Q: The target is a bacterial addiction module antidote protein of the HigA family.

Target sequence: MVRVPKYGPPTHPGEMLFEEFLEPLKMTQVELAERLGVSYPRINELIHGKRGVTPDTALRLERLFGMEAQFWLNLQLAWDLYHVSHSPSAKVIRKIKLLPGLARGVNG

Starting nanobody, numbered sequentially: EVQLVESGGGLVQAGGSLRLSCVASGITFNLYQMAWYRQPPGNERDWVATISRKKTNYADSVKGRFTVSRDNAKNTLYLQMNSLEPEDTATYYCWDMVRQIWGQGTLVTVSS

The two are predicted to dock like this:
Amino acid sequence: MVRVPKYGPPTHPGEMLFEEFLEPLKMTQVELAERLGVSYPRINELIHGKRGVTPDTALRLERLFGMEAQFWLNLQLAWDLYHVSHSPSAKVIRKIKLLPGLARGVNG
Amino acid sequence: EVQLVESGGGLVQAGGSLRLSCVASGITFNLYQMAWYRQPPGNERDWVATISRKKTNYADSVKGRFTVSRDNAKNTLYLQMNSLEPEDTATYYCWDMVRQIWGQGTLVTVSS
């Protein structure tokens, strides 16, 4: 279930990871990579917003920090939707016509 | 488990000020990634402000009039609302971004 509110600016999973977990716990990126069993570049790129969280990373984070994998994936979903919506693709997407007889479900 | 309780709402005349509080209980970690939202009568919930360890961000409609802050010793998030306008009338909610929980809301009514 996606619980990220529609109108707020998205938070990248890497920023969430750094601010709510690494910084308060005083855990380095090297230590995080070691504990997760992944390469340092994978963690560094995630923290700097150059890499997204995958299901594999989300499950590893769930094991280490106890925050459900879905939490991390929901942050990634919101981030990706935001950026597609503000990309050149948005113009093409907006041209897709609603099928006759249907109604849009997002008139909130 | 974490619970959030807002307070400080009420009736105020346009141009006035209010300070909302959001007290967190059941905390096992600090509350760094927090936000305020509001729901005008009959409308969807809108983002107002976000606070993190290093920064604050505001919706354009409240920038310069509202200030979000926190007191970690009291596990309390604040929203200082100045120069209130009737359009600010709404139920205000705090939101814990990490734990994805809402408070119960506190009603703010701004009369002209």
């Amino acid at each position: 279930m996606v619980r990220v509110p529609k109108y707020g600016p998205p938070t990248h999973p890497g920023e969430m990871l750094f601010e709510e977990f690494l910084e308060p716990l005083k855990m380095t990126q090297v230590e995080l990579a070691e504990r997760l069993g992944v390469s340092y570049p994978r963690i560094n790129e995630l923290i700097h917003g150059k890499r997204g969280v995958t299901p594999d990373t989300a499950l590893r984070l769930e094991r280490l920090f106890g925050m459900e994998a879905q939490f991390w994936l929901n942050l990634q979903l919101a981030w990706d939707l935001y950026h597609v919506s503000h990309s050149p693709s948005a113009k093409v997407i907006r041209k897709i016509k609603l099928l006759p007889g249907l109604a849009r479900g997002v008139n909130g | 488990e974490v619970q959030l309780v807002e307070s400080g709402g009420g009736l105020v005349q346009a141009g006035g000020s209010l300070r909302l509080s959001c007290v967190a209980s059941g905390i096992t970690f600090n509350l760094y990634q927090m936000a305020w939202y509001r729901q005008p009568p009959g409308n969807e919930r809108d983002w107002v402000a976000t606070i993190s360890r290093k920064k604050t961000n505001y919706a354009d409609s409240v920038k310069g009039r509202f200030t979000v802050s926190r007191d970690n010793a009291k596990n309390t998030l604040y929203l200082q609302m100045n120069s209130l306008e009737p359009e600010d009338t709404a139920t205000y909610y705090c939101w814990d971004m990490v734990r994805q929980i809402w408070g119960q809301g506190t009603l703010v009514t701004v009369s002209s």

A: All structures and binding effects here are computational predictions, with no experimental measurements behind them.

Q: The first variant changes the binder's CDR2, arginine 53 to asparagine and lysine 54 to tryptophan. Both original residues form salt bridges with target Glu23, and Arg53 also contacts Glu19. What happens?

A: It ranks lower than the start, with no reliable pose. Removing positive charge beside these glutamates may be the cost.

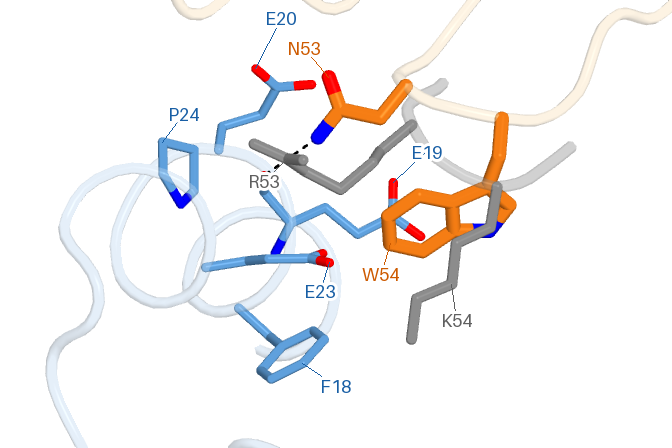
Arginine 53 to asparagine and lysine 54 to tryptophan near Glu19 and Glu23, with old side chains gray, new ones orange and target residues blue. The close-ups each come from a single predicted structure, whose polar contacts are dashed; a bond that most other predictions lack is treated as absent in the text.

Q: What about tyrosine 32 to arginine in CDR1, with glutamine 100 to histidine in CDR3? Tyr32 lies against target Glu20 and Pro24, while Gln100 grazes target Phe71.

A: The predicted effect is negative. The binder's placement is uncertain, so contacts cannot explain why.

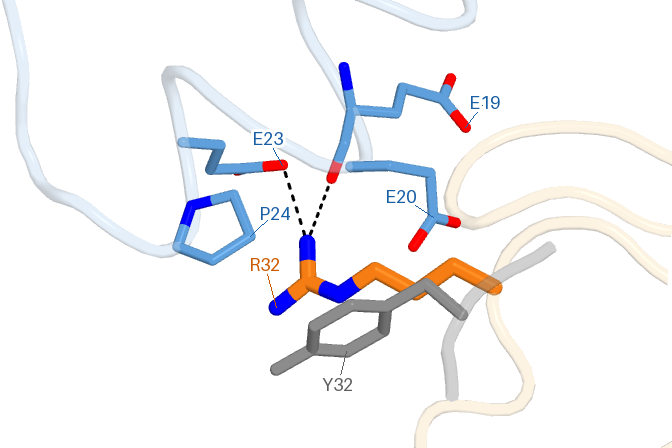
Tyrosine 32 to arginine, near target Glu20 and Pro24.

Q: And tyrosine 32 to isoleucine, with serine 52 to glutamate? Ser52, in CDR2, hydrogen-bonds to target Glu19.

A: This pair is predicted to be damaging, and no dependable pose emerges. A new carboxylate could be repelled by Glu19.

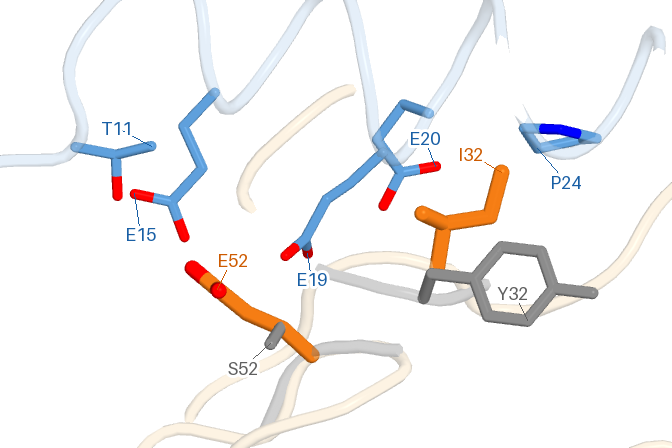
Tyrosine 32 to isoleucine and serine 52 to glutamate, laid onto the earlier pose near target Glu19 and Glu20.

Q: Next come tyrosine 32 to phenylalanine and valine 98 to glycine. Val98, in CDR3, rests against target Met16, Glu20 and Met67.

A: The variant ranks higher and becomes the best design so far. Phe32 now sits against target Met16, Glu20, Phe21, Met67 and Phe71, and binder Phe29 gains contact with Gly66 and Met67. Removing valine's side chain plausibly opens this largely hydrophobic patch to a ring without a polar hydroxyl, though neither swap is tested alone.

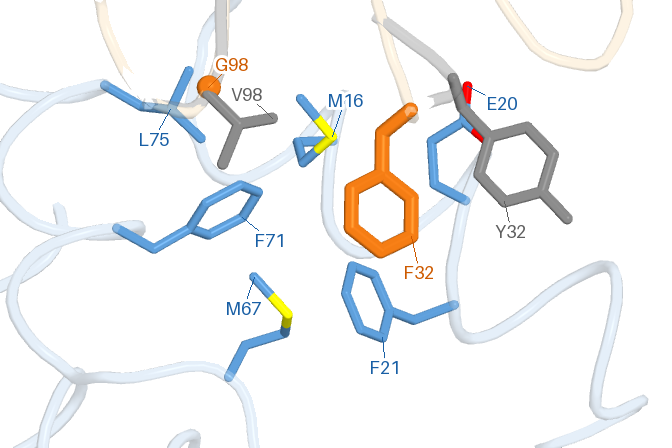
Tyrosine 32 to phenylalanine and valine 98 to glycine near target Met16, Phe21 and Phe71, with the earlier binder laid onto the variant's pose.

Q: How about asparagine 30 to arginine and glutamine 100 to asparagine? Asn30, in CDR1, has no lasting target contact, and Gln100 now touches target Asn74.

A: These swaps are predicted to be advantageous, and both carry forward. Arg30 forms a salt bridge with target Glu20 and hydrogen-bonds to its backbone. Asn100 still touches Asn74, and binder Gly98 gains a backbone hydrogen bond to that residue. Either set of new polar contacts could contribute.

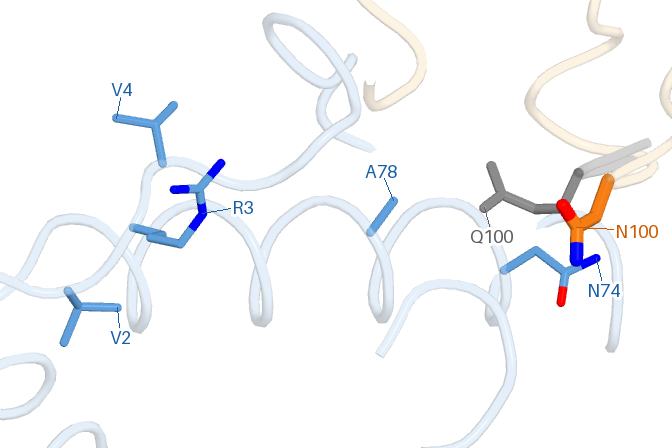
Glutamine 100 to asparagine, near target Asn74 and Ala78.

Q: Suppose we swap arginine 30 to glycine and glycine 98 to leucine, at the positions bonded to target Glu20 and Asn74?

A: The predicted effect is strongly negative, with no trustworthy pose. Glycine cannot form the salt bridge, and leucine may crowd the binder's Phe32.

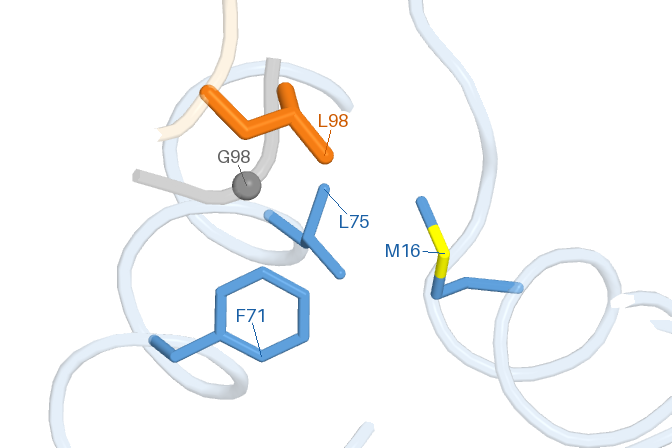
Glycine 98 to leucine, near target Met16, Phe71 and Leu75.

Q: What if glycine 98 to leucine comes with phenylalanine 32 to leucine, replacing the ring on the hydrophobic patch?

A: That ranks far lower than the best design so far, and its placement is unclear. Hydrophobicity alone seems insufficient, so shape probably matters.

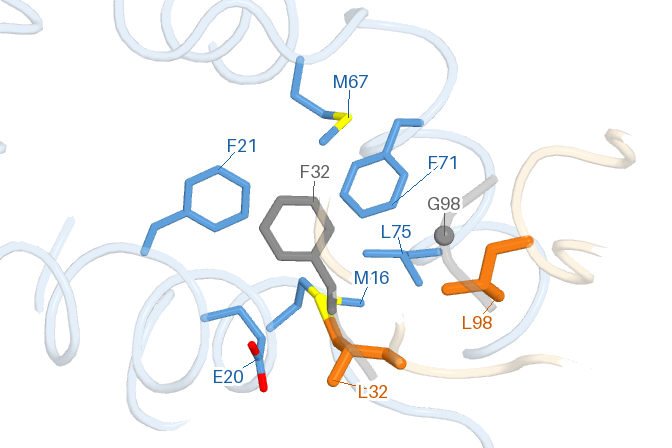
Phenylalanine 32 to leucine and glycine 98 to leucine, near target Met16, Phe21 and Phe71.

Q: Consider arginine 30 to lysine and arginine 99 to glutamate. Arg30 pairs with target Glu20, and Arg99, in CDR3, leans on target Phe71.

A: Together they are predicted to be very damaging, leaving no settled pose. Lysine keeps the charge but may miss arginine's hydrogen-bond geometry, and glutamate adds negative charge near an acidic surface.

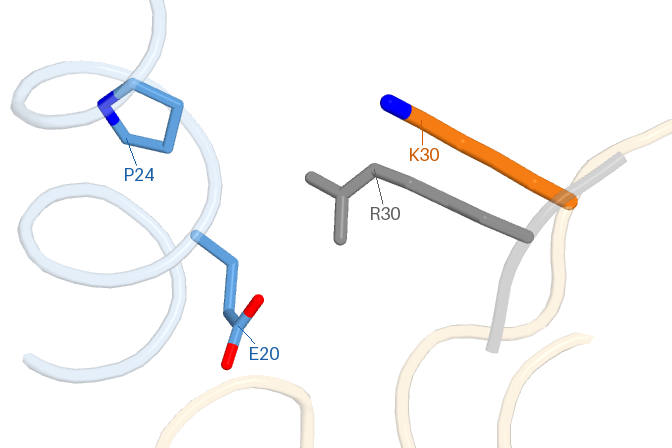
Arginine 30 to lysine, near target Glu20 and Pro24.

Q: How do serine 52 to glycine and glycine 98 to phenylalanine fare? Here Ser52 only brushes target Glu19 and Glu20, while Gly98 bonds to Asn74.

A: They rank much lower, without a credible pose. Since Ser52 makes little contact, the bulk at 98 is the likelier cause.

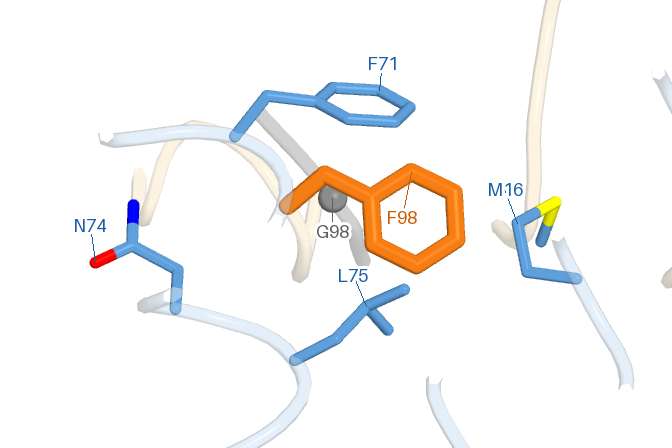
Glycine 98 to phenylalanine, near target Phe71, Asn74 and Leu75.

Q: And lysine 55 to tyrosine with arginine 99 to leucine? Lys55, in CDR2, forms salt bridges with target Glu15 and Glu19, and Arg99 touches Phe71.

A: The predicted effect is large and negative, and the pose is unresolved. Giving up positive charges, including one paired with glutamates, may explain it.

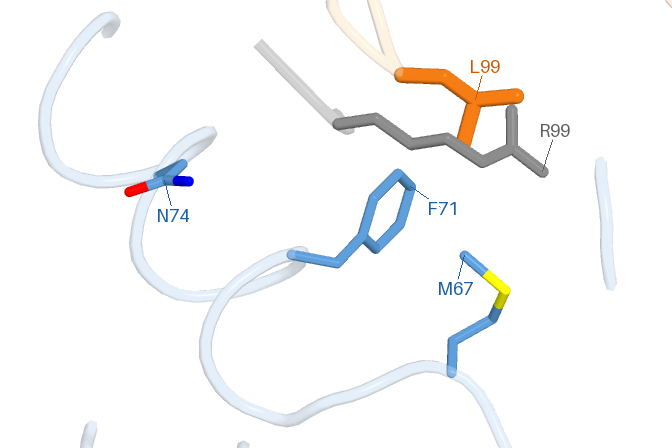
Arginine 99 to leucine, near target Met67, Phe71 and Asn74.

Q: What of glutamine 33 to arginine, with arginine 99 to glutamine, again beside target Phe71? Gln33, in CDR1, hydrogen-bonds to target Thr11 and touches Met16 and Glu20.

A: This variant ranks lower. Arg33 keeps the Thr11 bond and adds salt bridges to Glu15 and Glu19, but leaves Met16 and Glu20. Gln99 has no steady contact, binder Phe29 loses Met67, and Arg30 loses its bond to the Glu20 backbone. The new charge pairs apparently do not repay those losses.

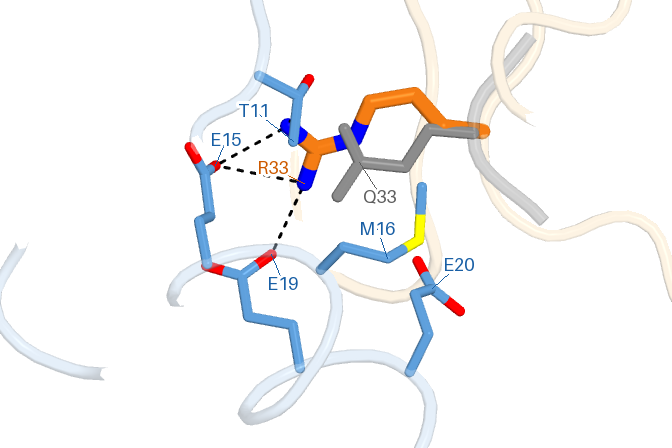
Glutamine 33 to arginine, near target Thr11, Glu15 and Glu19.

Q: Now take phenylalanine 32 to tyrosine and glycine 98 to valine, restoring the starting residues at the hydrophobic patch and beside target Asn74.

A: The reversal is predicted to be severely damaging, with no convincing pose. This suggests that the later swaps rely on the arrangement Phe32 and Gly98 allow.

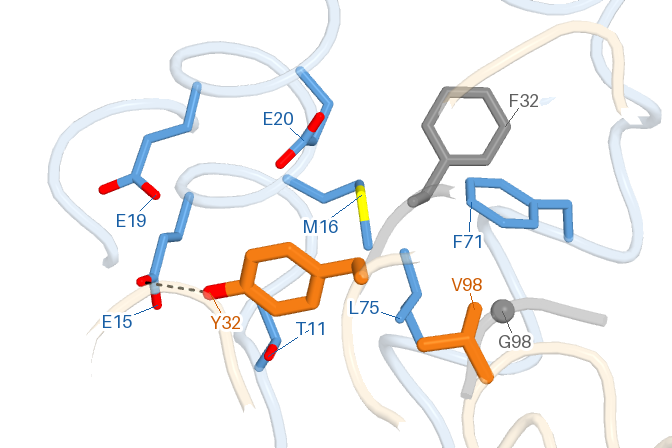
Phenylalanine 32 to tyrosine and glycine 98 to valine, near target Met16, Glu20 and Phe71.

Q: What about arginine 30 to valine and serine 52 to histidine? Arg30 holds target Glu20, whereas Ser52 only skims it and Glu19.

A: The predicted effect is negative. His52 hydrogen-bonds to target Thr11 and Glu20, but Val30 makes no stable contact, and binder Lys54 loses its salt bridge to Glu23. Losing those charge pairs may outweigh the new bonds.

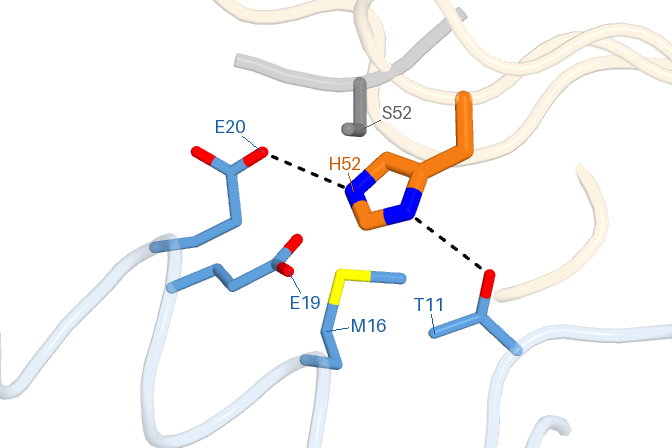
Serine 52 to histidine, near target Thr11, Met16, Glu19 and Glu20.

Q: And phenylalanine 32 to arginine with methionine 97 to tryptophan? Phe32 occupies the hydrophobic patch, and Met97, in CDR3, lightly touches target Thr11, Asn74 and Leu75.

A: The pair ranks far lower and cannot be placed with confidence. A charge probably suits that patch poorly, and tryptophan may be too large.

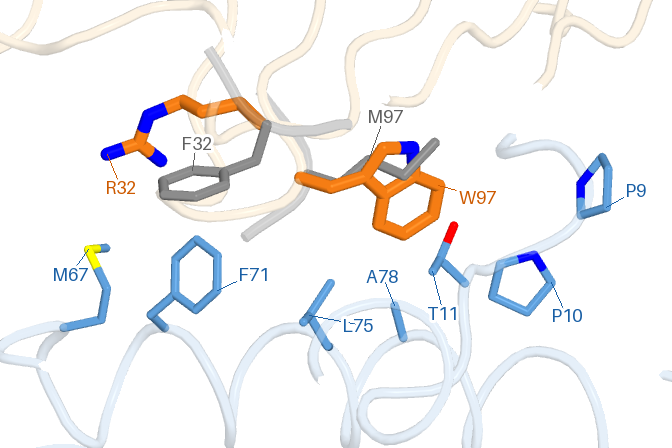
Phenylalanine 32 to arginine and methionine 97 to tryptophan, laid onto the earlier pose near target Met67, Phe71 and Leu75.

Q: Take arginine 53 to lysine and methionine 97 to isoleucine. Arg53 contacts target Glu19, Glu20 and Pro24 and forms a salt bridge with Glu23, while Met97 sits loosely by Leu75.

A: The predicted effect is positive, making this the best design so far. Ile97 packs against target Leu75, and binder Trp47 gains contact with Tyr7. Lys53 keeps a hydrogen bond to the Glu19 backbone but gives up the Glu23 salt bridge. Closer hydrophobic packing may compensate, though the swaps cannot be separated.

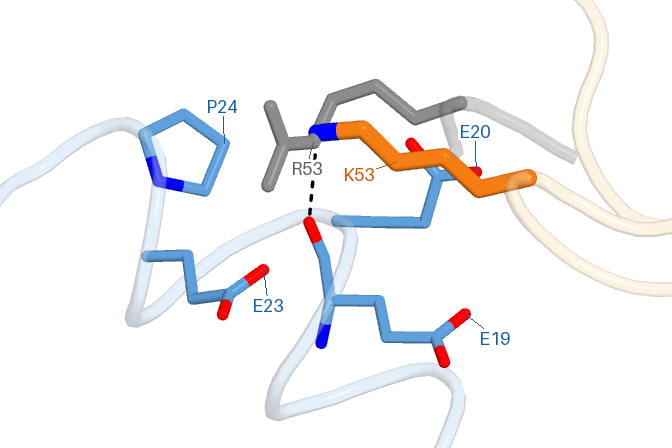
Arginine 53 to lysine, near target Glu19, Glu20 and Glu23.

Q: How about phenylalanine 32 to serine, on the hydrophobic patch, with asparagine 57 to isoleucine? Asn57, in CDR2, rests on target Pro9.

A: These are predicted to be highly damaging. Ile57 still touches Pro9, but Ser32 reaches only Met16, and binder Phe29 loses Gly66. Leaving the patch largely uncovered is the probable cause.

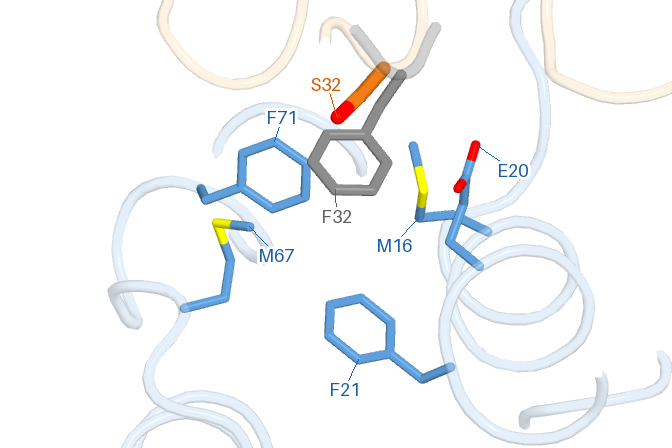
Phenylalanine 32 to serine, near target Met16, Phe21, Met67 and Phe71.

Q: And serine 52 to alanine with glycine 98 to phenylalanine? Ser52 now hydrogen-bonds to target Thr11, and Gly98 to Asn74.

A: It ranks far lower, with no reliable pose. Alanine lacks the hydroxyl, and a ring at 98 may compete with binder Phe32 for space.

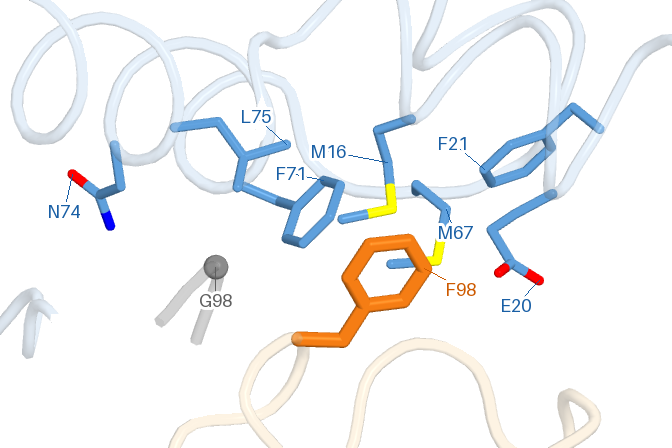
Glycine 98 to phenylalanine, near target Met16, Phe71 and Asn74.

Q: Which design is best overall?

A: The one carrying Arg30, Phe32, Lys53, Ile97, Gly98 and Asn100. It ranks far higher than the start, and its predicted interface is moderately confident.

Final sequence: EVQLVESGGGLVQAGGSLRLSCVASGITFRLFQMAWYRQPPGNERDWVATISKKKTNYADSVKGRFTVSRDNAKNTLYLQMNSLEPEDTATYYCWDIGRNIWGQGTLVTVSS

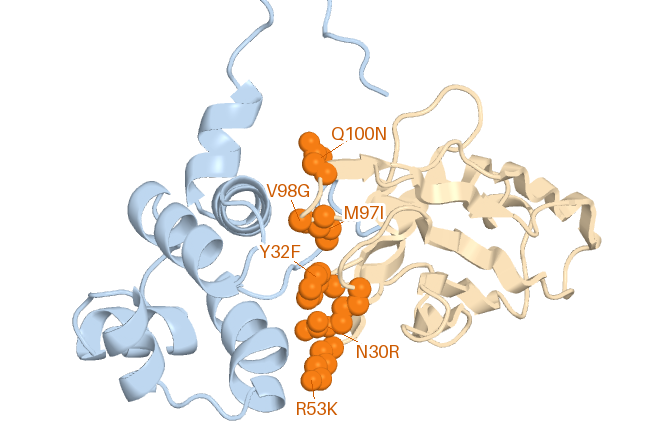
The final complex, with the target pale blue, the binder pale orange and side chains differing from the start as orange spheres.

Q: What does this target want from a binder?

A: The predictions favor phenylalanine at binder position 32, covering target Met16, Phe21, Met67 and Phe71, together with glycine at 98, whose backbone bonds to Asn74. Binder Phe29 and Ile97 extend the hydrophobic contact to Gly66 and Leu75, and framework Trp47 lies along target Tyr7 to Pro9.

Along the target's acidic helix, they favor positive side chains: Arg30 at Glu20, Lys53 and Lys54 by Glu19, and Lys55 at Glu15. Neutral, polar Gln33 and Ser52 suit target Thr11.

They disfavor adding a side chain at 98, replacing Phe32, Arg30 or Arg99, and gaining polar contacts at the expense of existing ones. Because every variant pairs its swaps, each single-position preference remains an inference.